# Reading Replacements on a Designed Binder

The target is a phage tail protein from Micromonospora.

Target sequence: MATLTLTKLWINHAGTGAAIAAQSAPGRTRTITTPGQVQTYAAGTRRPIAAGTRDDTYTFTLRLITTAQLDTLTSWIGQPVQIRNDRGLLLHATYFAIDTADIRGEHRYDATITAHTIGPPDEPALVL

Starting binder, the first template: PSRKEMYDYIERILEEYAPEHRSPDEFRRFMRSLRDATLLQLRQIAADIAEEIREQLAEQASQ

Co-folded model of the target and the binder:
Amino acid sequence: MATLTLTKLWINHAGTGAAIAAQSAPGRTRTITTPGQVQTYAAGTRRPIAAGTRDDTYTFTLRLITTAQLDTLTSWIGQPVQIRNDRGLLLHATYFAIDTADIRGEHRYDATITAHTIGPPDEPALVL
Amino acid sequence: PSRKEMYDYIERILEEYAPEHRSPDEFRRFMRSLRDATLLQLRQIAADIAEEIREQLAEQASQ
Repeated sequence: MATLTLTKLWINHAGTGAAIAAQSAPGRTRTITTPGQVQTYAAGTRRPIAAGTRDDTYTFTLRLITTAQLDTLTSWIGQPVQIRNDRGLLLHATYFAIDTADIRGEHRYDATITAHTIGPPDEPALVL
Repeated sequence: PSRKEMYDYIERILEEYAPEHRSPDEFRRFMRSLRDATLLQLRQIAADIAEEIREQLAEQASQ
């Protein structure tokens, strides 16, 4: 029996449901940060100062996507998307940039995206 | 096919073709991520998995 190896990402526009799928590079990174700094007071005492909300990001690279797929991802910049991977991740997120690399001789691109978690989609409702 | 039928189909093909990617927890986590997926999303995911299966079986047959 053949052994299947999945390294996939599925990204869809939250409003329309339009979707792309691509193979991903293995370096998929989840990062959670809070804005903050350490304040030093006159006596040398150090205290943390944290401001703002936790930021939860997911960085990934889509491998060998077509120009059409890249155009689709570009049209979704700043808009809500859903991101699923082959390991059970589901994020409701948005991204603000796409870093591309041309793959020589292929008319294909590697695209690196950092997506920021936002919240559940407004619609559509699930149907069974 | 209905949403439930597509969900069940994805479960079945992963059980059959991706045993090395399944611990009970990982399999459950993946299927759980699909519980809120629309029928359209489930159809896309099923098609992508089926295509990957076809490609890997063809590659193995040519070796």

Every structure and binding outcome here is calculated; none has been measured in a laboratory.

## Helices 2 and 3 against the target strands

What happens when one variant takes R35Y on the binder's helix 2 and D48M on its helix 3? In the template, R35 has no steady contact with the target. D48 lies against the target's K8 and W10 and hydrogen-bonds to W10.

Result: The variant is predicted to be deleterious, by a plain margin, so the template is unchanged. The model cannot place it reliably, and no new contacts can be read. Methionine lacks the negative charge that aspartate holds near the positive K8, which may matter, though R35Y could share the blame.

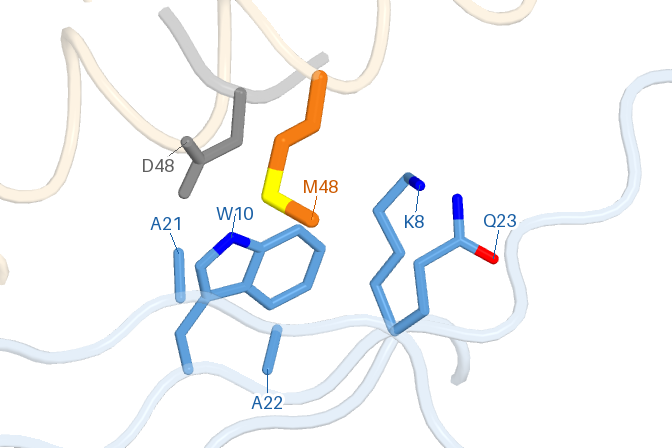
Close-up of the binder's D48M, with the old side chain in gray, the new one in orange and the target's K8, W10, A21, A22 and Q23 in blue. These views use one predicted model apiece and draw its polar contacts as dashes; the description keeps to bonds found in a majority of the models.

Can the binder take E20T, S33T and L40A together? Loop residue E20 only grazes the target's T3, L4 and T5. On helix 2, the backbone of S33 hydrogen-bonds to R84 while the residue rests on G88. L40, on helix 3, has no steady contact.

Result: The calculation calls this variant neutral, and the template stays. T20 now rests on the target's T3. T33 keeps the backbone bond and touches R84, G88 and L90, probably because threonine carries an extra methyl group. Elsewhere, the binder's E26 meets R87, and D48 forms a salt bridge with K8 and touches A21.

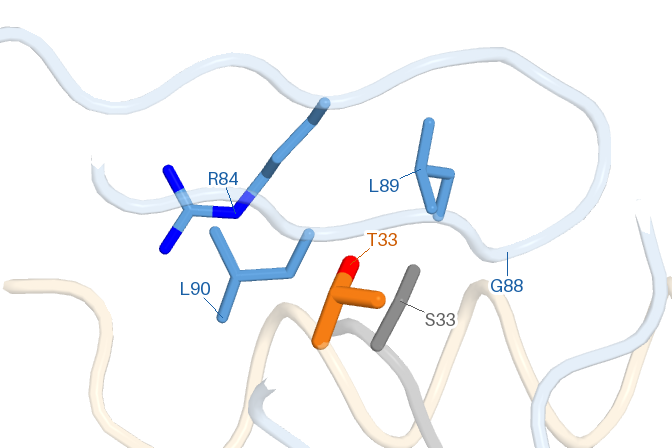
Close-up of the binder's S33T with the target's R84, G88, L89 and L90.

What if position 33 becomes much larger, with S33W, while helix 3 takes I49V? The template's S33 makes its backbone bond to the target's R84 and sits on G88; I49 lies against W10.

Result: This variant comes out far behind in the prediction, and neither replacement is kept. Its placement is too uncertain to show new contacts. Tryptophan is far bulkier than serine and may not fit so close to the target's G88, but the pairing with I49V prevents a firm verdict.

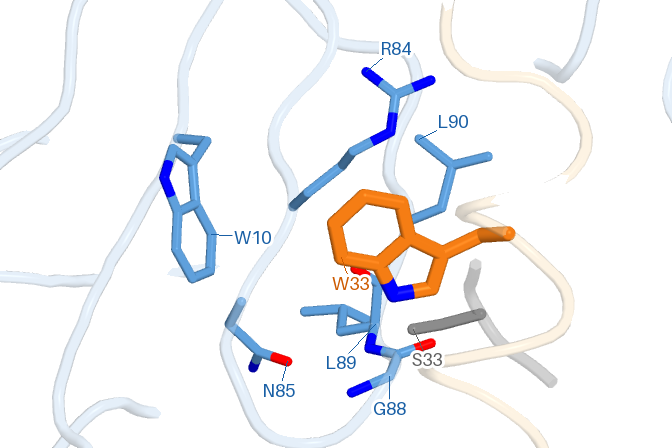
Close-up of the binder's S33W with the target's W10, R84, N85, G88, L89 and L90.

## The loop after helix 1 and the R87 side

How does the binder respond to R3Q, H21L and I49V? R3, on helix 1, has no steady target contact. Loop residue H21 hydrogen-bonds to the target's R87, and I49 rests on W10.

Result: By the model, the variant is about as likely to bind as the template, which stays in place. The pose shifts. L21 trades the bond to R87 for contact with L4, as expected of a side chain that cannot hydrogen-bond. Q3 still touches nothing steadily, and V49 only skims L6. The binder's E20 reaches A2 and D48 forms a salt bridge with K8, while Y17 leaves L4 and Q56 loses its bond to the backbone of T5.

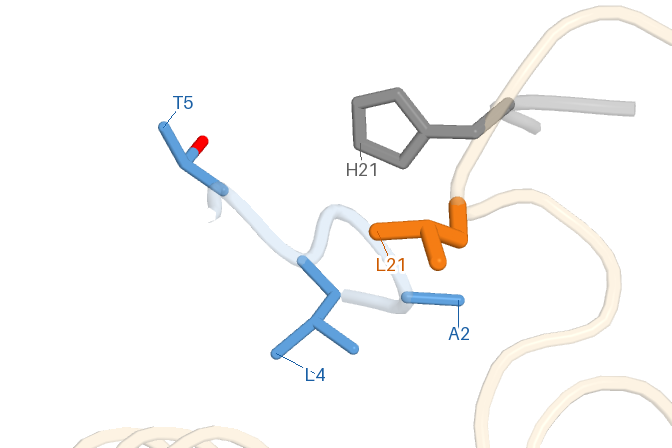
Close-up of the binder's H21L with the target's A2, L4 and T5, the old binder laid onto the new pose.

Does helix 2 accept R29K and R35L? In the template, R29 lies on the target's G88, and R35 has no steady contact.

Result: The pair is predicted to be neutral, so the template does not change. K29 remains on G88, and L35 still finds no steady partner. Lysine is also long and positively charged, which probably makes it a close stand-in for arginine. Elsewhere on the binder, D36 forms a salt bridge with the target's R84, Q44 touches A19, and Y17 leaves L4.

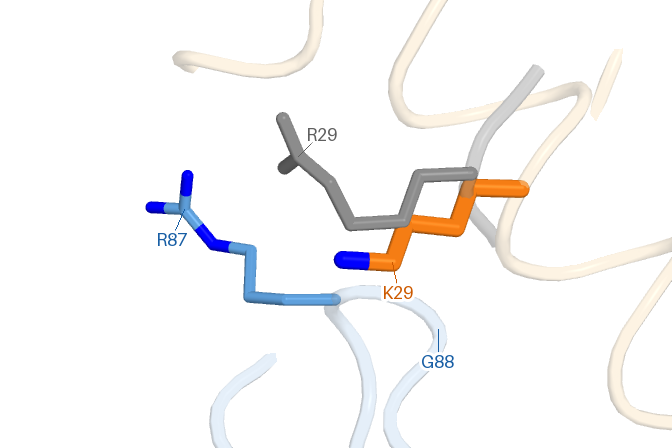
Close-up of the binder's R29K with the target's R87 and G88.

What do E26V and F30P do to the same helix? The template's E26 forms a salt bridge with the target's R87, while F30 lies against W10, D86 and G88.

Result: The calculation strongly disfavors this variant, and the template is kept. No dependable pose remains from which to read contacts. Proline tends to disrupt helices, so F30P is a plausible source of trouble, but valine also gives up the charge facing R87, and the two effects are not separated.

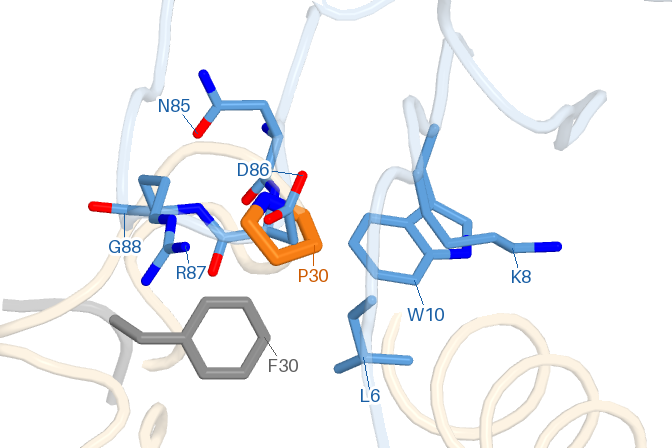
Close-up of the binder's F30P with the target's L6, K8, W10, N85, D86, R87 and G88, the variant laid onto the earlier design's pose.

## Helix 3 along K8, W10 and L4

What does D48Y do alone? The template's D48 touches the target's K8 and W10 and hydrogen-bonds to W10.

Result: The replacement is expected to hurt, plainly though not drastically, and D48 stays. The model offers no reliable placement for Y48. Like methionine, tyrosine lacks aspartate's negative charge, which may be useful near K8. Here no companion replacement shares the predicted loss.

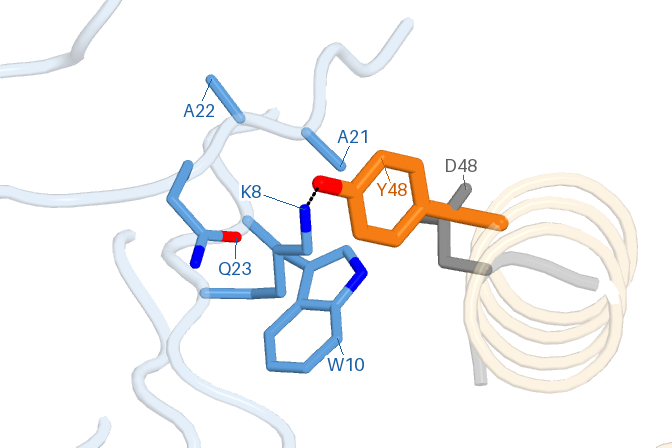
Close-up of the binder's D48Y with the target's K8, W10, A21, A22 and Q23.

Can the binder carry D36I, L40H and I53V at once? Loop residue D36 just brushes the target's R84, L40 makes no steady contact, and I53 lies against L4.

Result: The variant comes out level with the template in the prediction, so nothing is carried forward. I36 rests on the target's L90, H40 skims G17, and V53 remains on L4, plausibly because valine is still nonpolar. Elsewhere, E26 touches R87, and S33 moves its contact from G88 to L90.

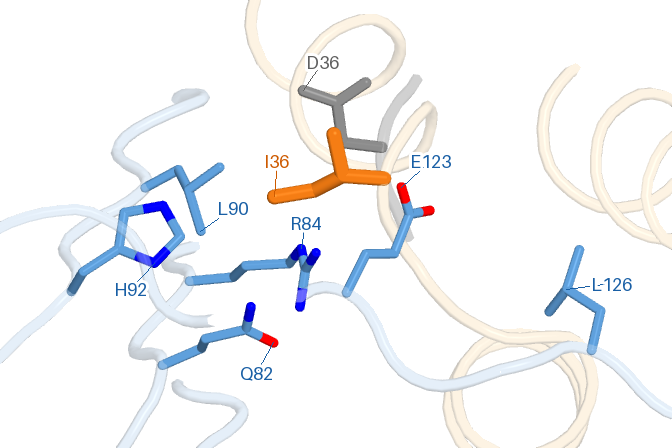
Close-up of the binder's D36I with the target's Q82, R84, L90, H92, E123 and L126.

What if a charged side chain faces the target's W10, through I45R? The template's I45 rests on that tryptophan.

Result: By the model, this variant is much less likely to bind, and I45 is retained. Its pose is not trustworthy, so R45 has no contacts to report. A likely reason is that a long, charged arginine poorly replaces a nonpolar isoleucine against W10's aromatic side chain.

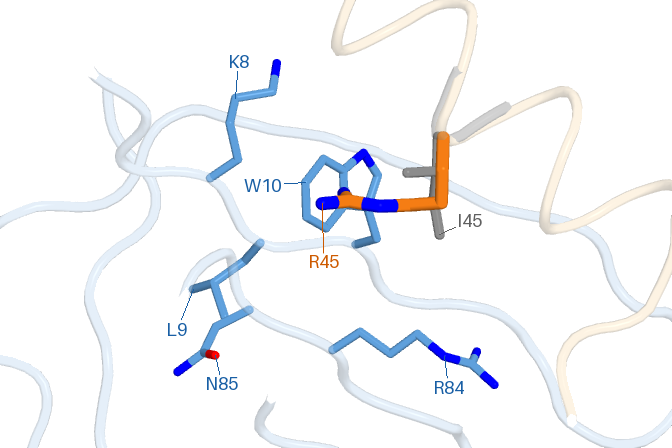
Close-up of the binder's I45R with the target's K8, L9, W10, R84 and N85, the variant laid onto the earlier design's pose.

## From R87 to the target's first residues

Can two lysines enter the interface, as E26K and Q56K? In the template, E26 forms a salt bridge with the target's R87. Q56 rests on L4, and its side chain hydrogen-bonds to the backbone of T5.

Result: The calculation favors neither version, and the template remains. K26 places a positive charge close to the positive R87, while K56 only brushes A2, T3 and L4. Y17 also leaves L4. The binder's D48 gains a salt bridge with K8, which may offset some of these losses, but the contacts do not fully explain the even result.

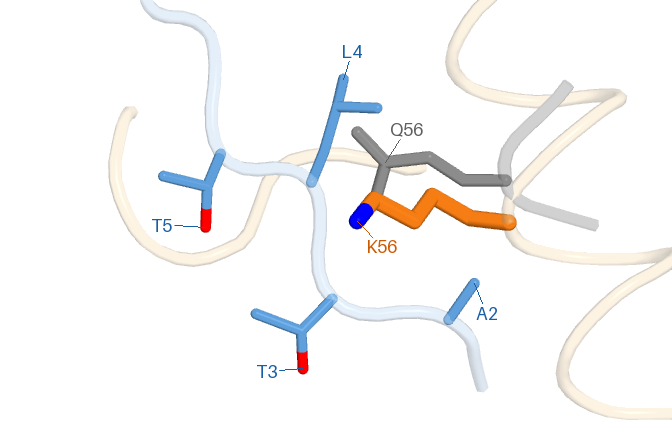
Close-up of the binder's Q56K with the target's A2, T3, L4 and T5.

Are Y17H and Q56S tolerated together? The template's Y17 and Q56 both lie against the target's L4, and the side chain of Q56 also bonds to the backbone of T5.

Result: The variant is predicted to be neutral; the template stands. H17 and S56 each make only slight contact with L4, and the bond to T5 is gone, probably because serine is shorter than glutamine. The side chain of the binder's Q60 gains a hydrogen bond to the backbone of A2.

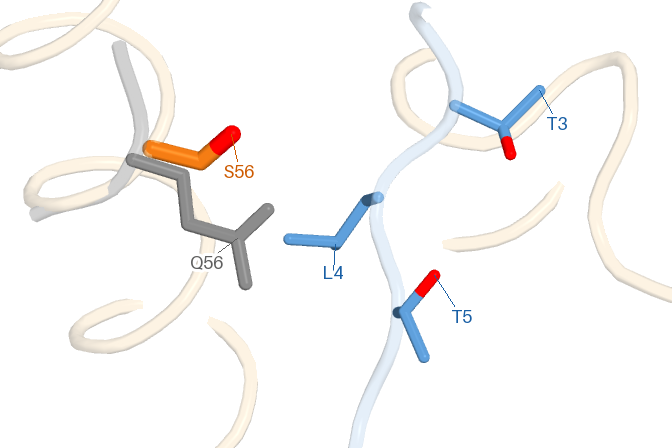
Close-up of the binder's Q56S with the target's T3, L4 and T5.

What happens when charge arrives at two nonpolar positions, through F30K and I53D? The template's F30 lies against the target's W10, D86 and G88, and I53 against L4.

Result: The variant falls far behind in the prediction, so both old residues stay. The model gives no dependable pose. Charged side chains probably suit W10 and L4 less well than nonpolar ones do, but this pairing cannot show which replacement does more harm.

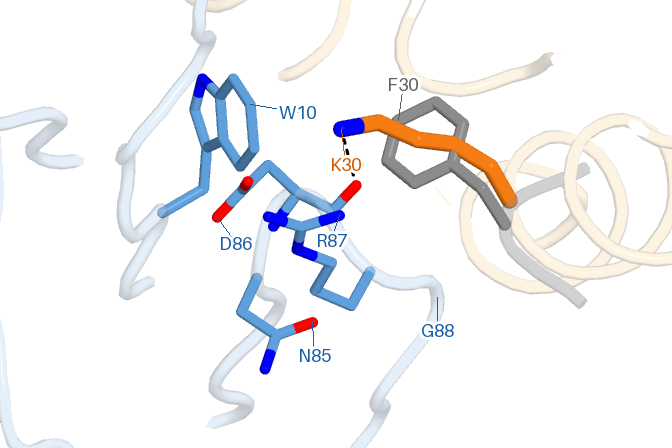
Close-up of the binder's F30K with the target's W10, N85, D86, R87 and G88.

## The middle of helix 3 and its neighbors

How does D48Y behave alongside R29S and Q60Y? The template's R29 rests on the target's G88, D48 touches K8 and W10 and hydrogen-bonds to W10, and Q60 slightly touches A2 and T3.

Result: This combination is expected to hurt badly, and the template is untouched. No reliable contacts emerge. D48Y is already predicted to hurt alone; the larger drop here suggests that R29S, Q60Y or both add to the damage, without showing which.

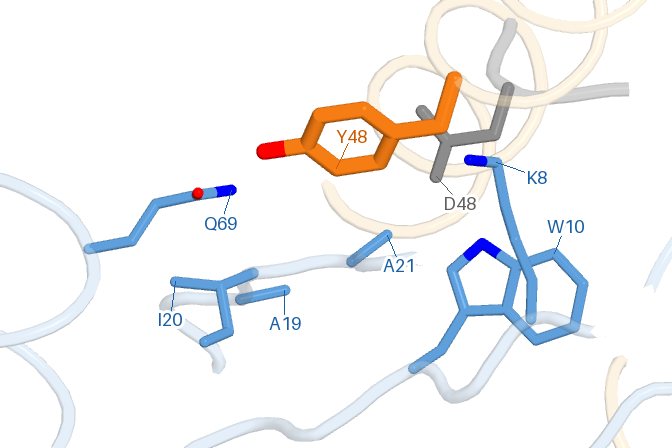
Close-up of the binder's D48Y with the target's K8, W10, A19, I20, A21 and Q69.

Is a smaller nonpolar residue enough at position 45, as in I45V? The template's I45 lies against the target's W10.

Result: The replacement is disfavored by the calculation, by a plain margin, so isoleucine stays. The pose is again too uncertain for contacts. Valine is slightly smaller than isoleucine and may cover W10 less fully; the predicted penalty is smaller than for I45R.

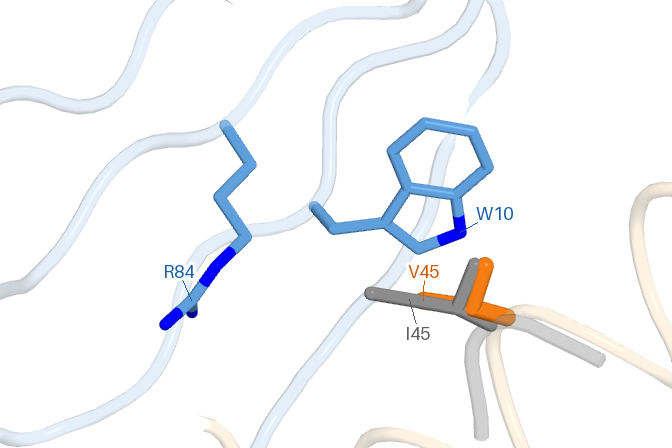
Close-up of the binder's I45V with the target's W10 and R84.

## Helix 1 and the loops

Do residues away from the interface matter, as tested by R3M and T38M? In the template, neither R3 on helix 1 nor T38 in a loop has a steady target contact.

Result: The variant is predicted to be strongly deleterious, and the template holds. There is no trustworthy pose, and the old contacts do not explain the size of the drop.

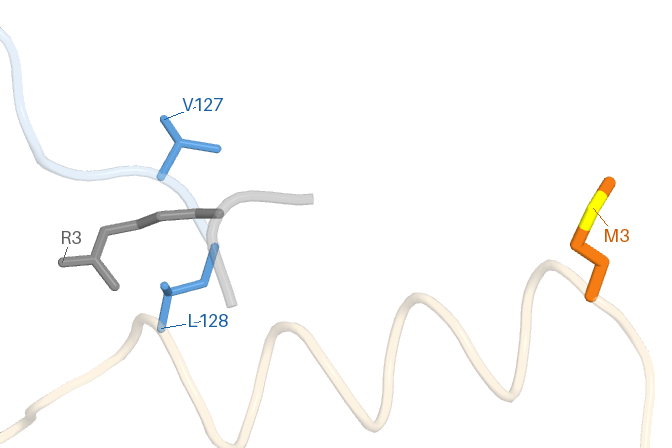
Close-up of the binder's R3M with the target's V127 and L128, the variant laid onto the earlier design's pose.

What do Y17F, F30Y and A37K do together? The template's Y17 lies on the target's L4, F30 meets W10, D86 and G88, and loop residue A37 slightly touches R84.

Result: By the model, this variant is far less likely to bind, so none of the three is adopted. Its placement is unreliable. One possible contributor is K37, a positive charge near the positive R84, but the replacements are not separated.

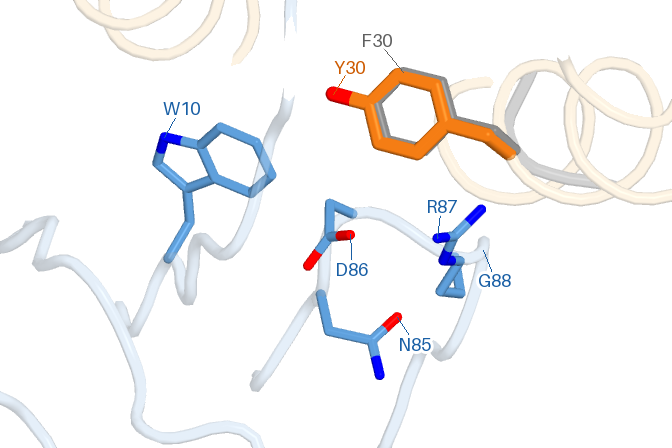
Close-up of the binder's F30Y with the target's W10, N85, D86, R87 and G88, the variant laid onto the earlier design's pose.

What about two loop replacements, A18P and A37L? The template's A18 only brushes the target's L4, and A37 only brushes R84.

Result: The variant comes out far ahead in the prediction and becomes the new template, carrying both replacements forward. The pose shifts. P18 and E20 each share a backbone-to-backbone hydrogen bond with L4, P19 touches L6, and E26 touches R87. L37 rests on R84, plausibly because leucine is larger than alanine. F30 and S33 give up their contacts with G88. The credit belongs to the pair.

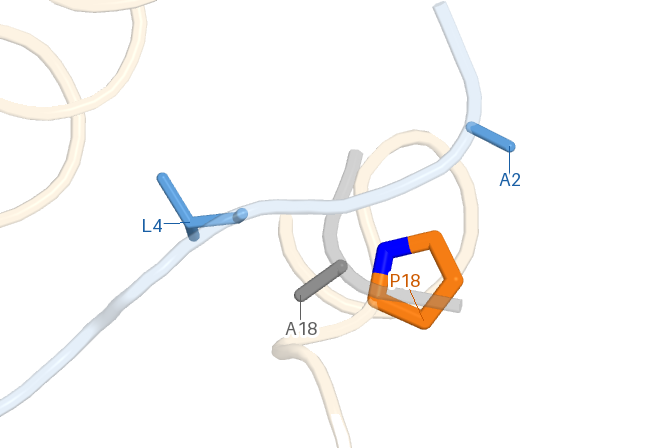
Close-up of the binder's A18P with the target's A2 and L4.

## Helix 2 at R84 and helix 3 at A19 to A21

Starting from that new template, what do Y7F, S23T and S33T do? Y7 and S23 have no steady target contact. The backbone of S33 bonds to the target's R84, and the residue rests on L90.

Result: The variant is expected to help, by a plain margin, and all three replacements enter the template. F7 and T23 still lack steady contacts. T33 keeps the backbone bond and touches R84, G88 and L90, probably helped by threonine's extra methyl group. The side chain of Q60 gains a bond to the backbone of T3, while Q56 leaves T5. No single replacement can claim the gain.

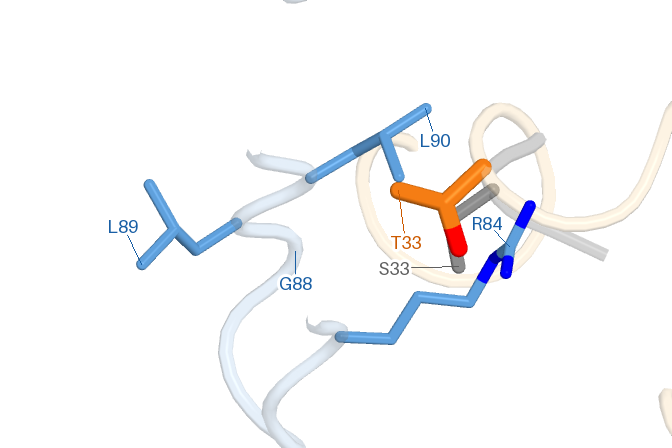
Close-up of the binder's S33T with the target's R84, G88, L89 and L90.

What does Q44F do alone on this template? Q44, on helix 3, makes only slight contact with the target's G17 and A19.

Result: The replacement is predicted to be beneficial, again plainly, and F44 joins the template. It rests on the target's A19, I20 and A21, and the binder's E52 gains contact with L6. A large nonpolar ring probably suits this nonpolar stretch better than a polar glutamine does.

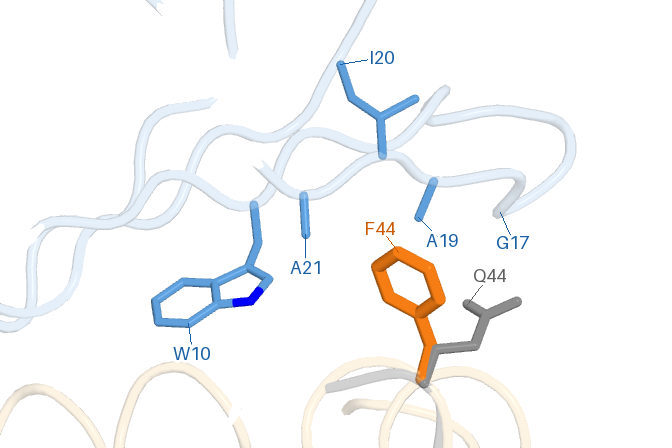
Close-up of the binder's Q44F with the target's W10, G17, A19, I20 and A21.

This last template is the best overall. It carries Y7F, A18P, S23T, S33T, A37L and Q44F, and the model rates it far more likely to bind than the starting binder.

Final binder: PSRKEMFDYIERILEEYPPEHRTPDEFRRFMRTLRDLTLLQLRFIAADIAEEIREQLAEQASQ

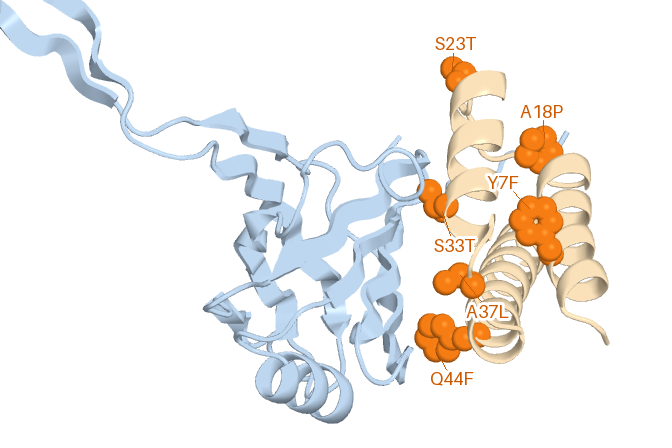
The whole final complex, with the target in pale blue, the binder in pale orange and the side chains that differ from the start as orange spheres.

## What this target wants from a binder

The predictions favor nonpolar side chains around the target's W10. Binder position 45 gives the clearest lesson: isoleucine is preferred, valine is expected to cost something and arginine much more. F30 also meets W10, and every variant that changes it is predicted to do badly, though always with companions. I49V appears in both a poor variant and a neutral one, so it is not clearly harmful.

Beside W10, K8 favors a negative charge. D48 forms a salt bridge with it in the final model, and tyrosine alone at that position is predicted to hurt. E52 also pairs with K8, but no replacement tests it.

At position 33, the predictions favor a small residue: threonine appears in a neutral variant and a beneficial one, while tryptophan appears in a very poor one. Position 44 favors phenylalanine against A19 to A21. In the loops, P18 and L37 are favored as a pair, near L4 and R84; lysine at position 37 is best avoided, with the doubt that it was tried only in company.

Near L4, I53 is best kept nonpolar: valine is tolerated in a mixed variant, whereas aspartate appears in a very poor one. Position 56 looks forgiving, since its lysine and serine variants are both predicted to be neutral. E26 pairs with R87, yet lysine there is also tolerated in company, so that salt bridge seems helpful rather than essential. Finally, a lack of contact does not make a position free to change, as the variant with R3M and T38M warns.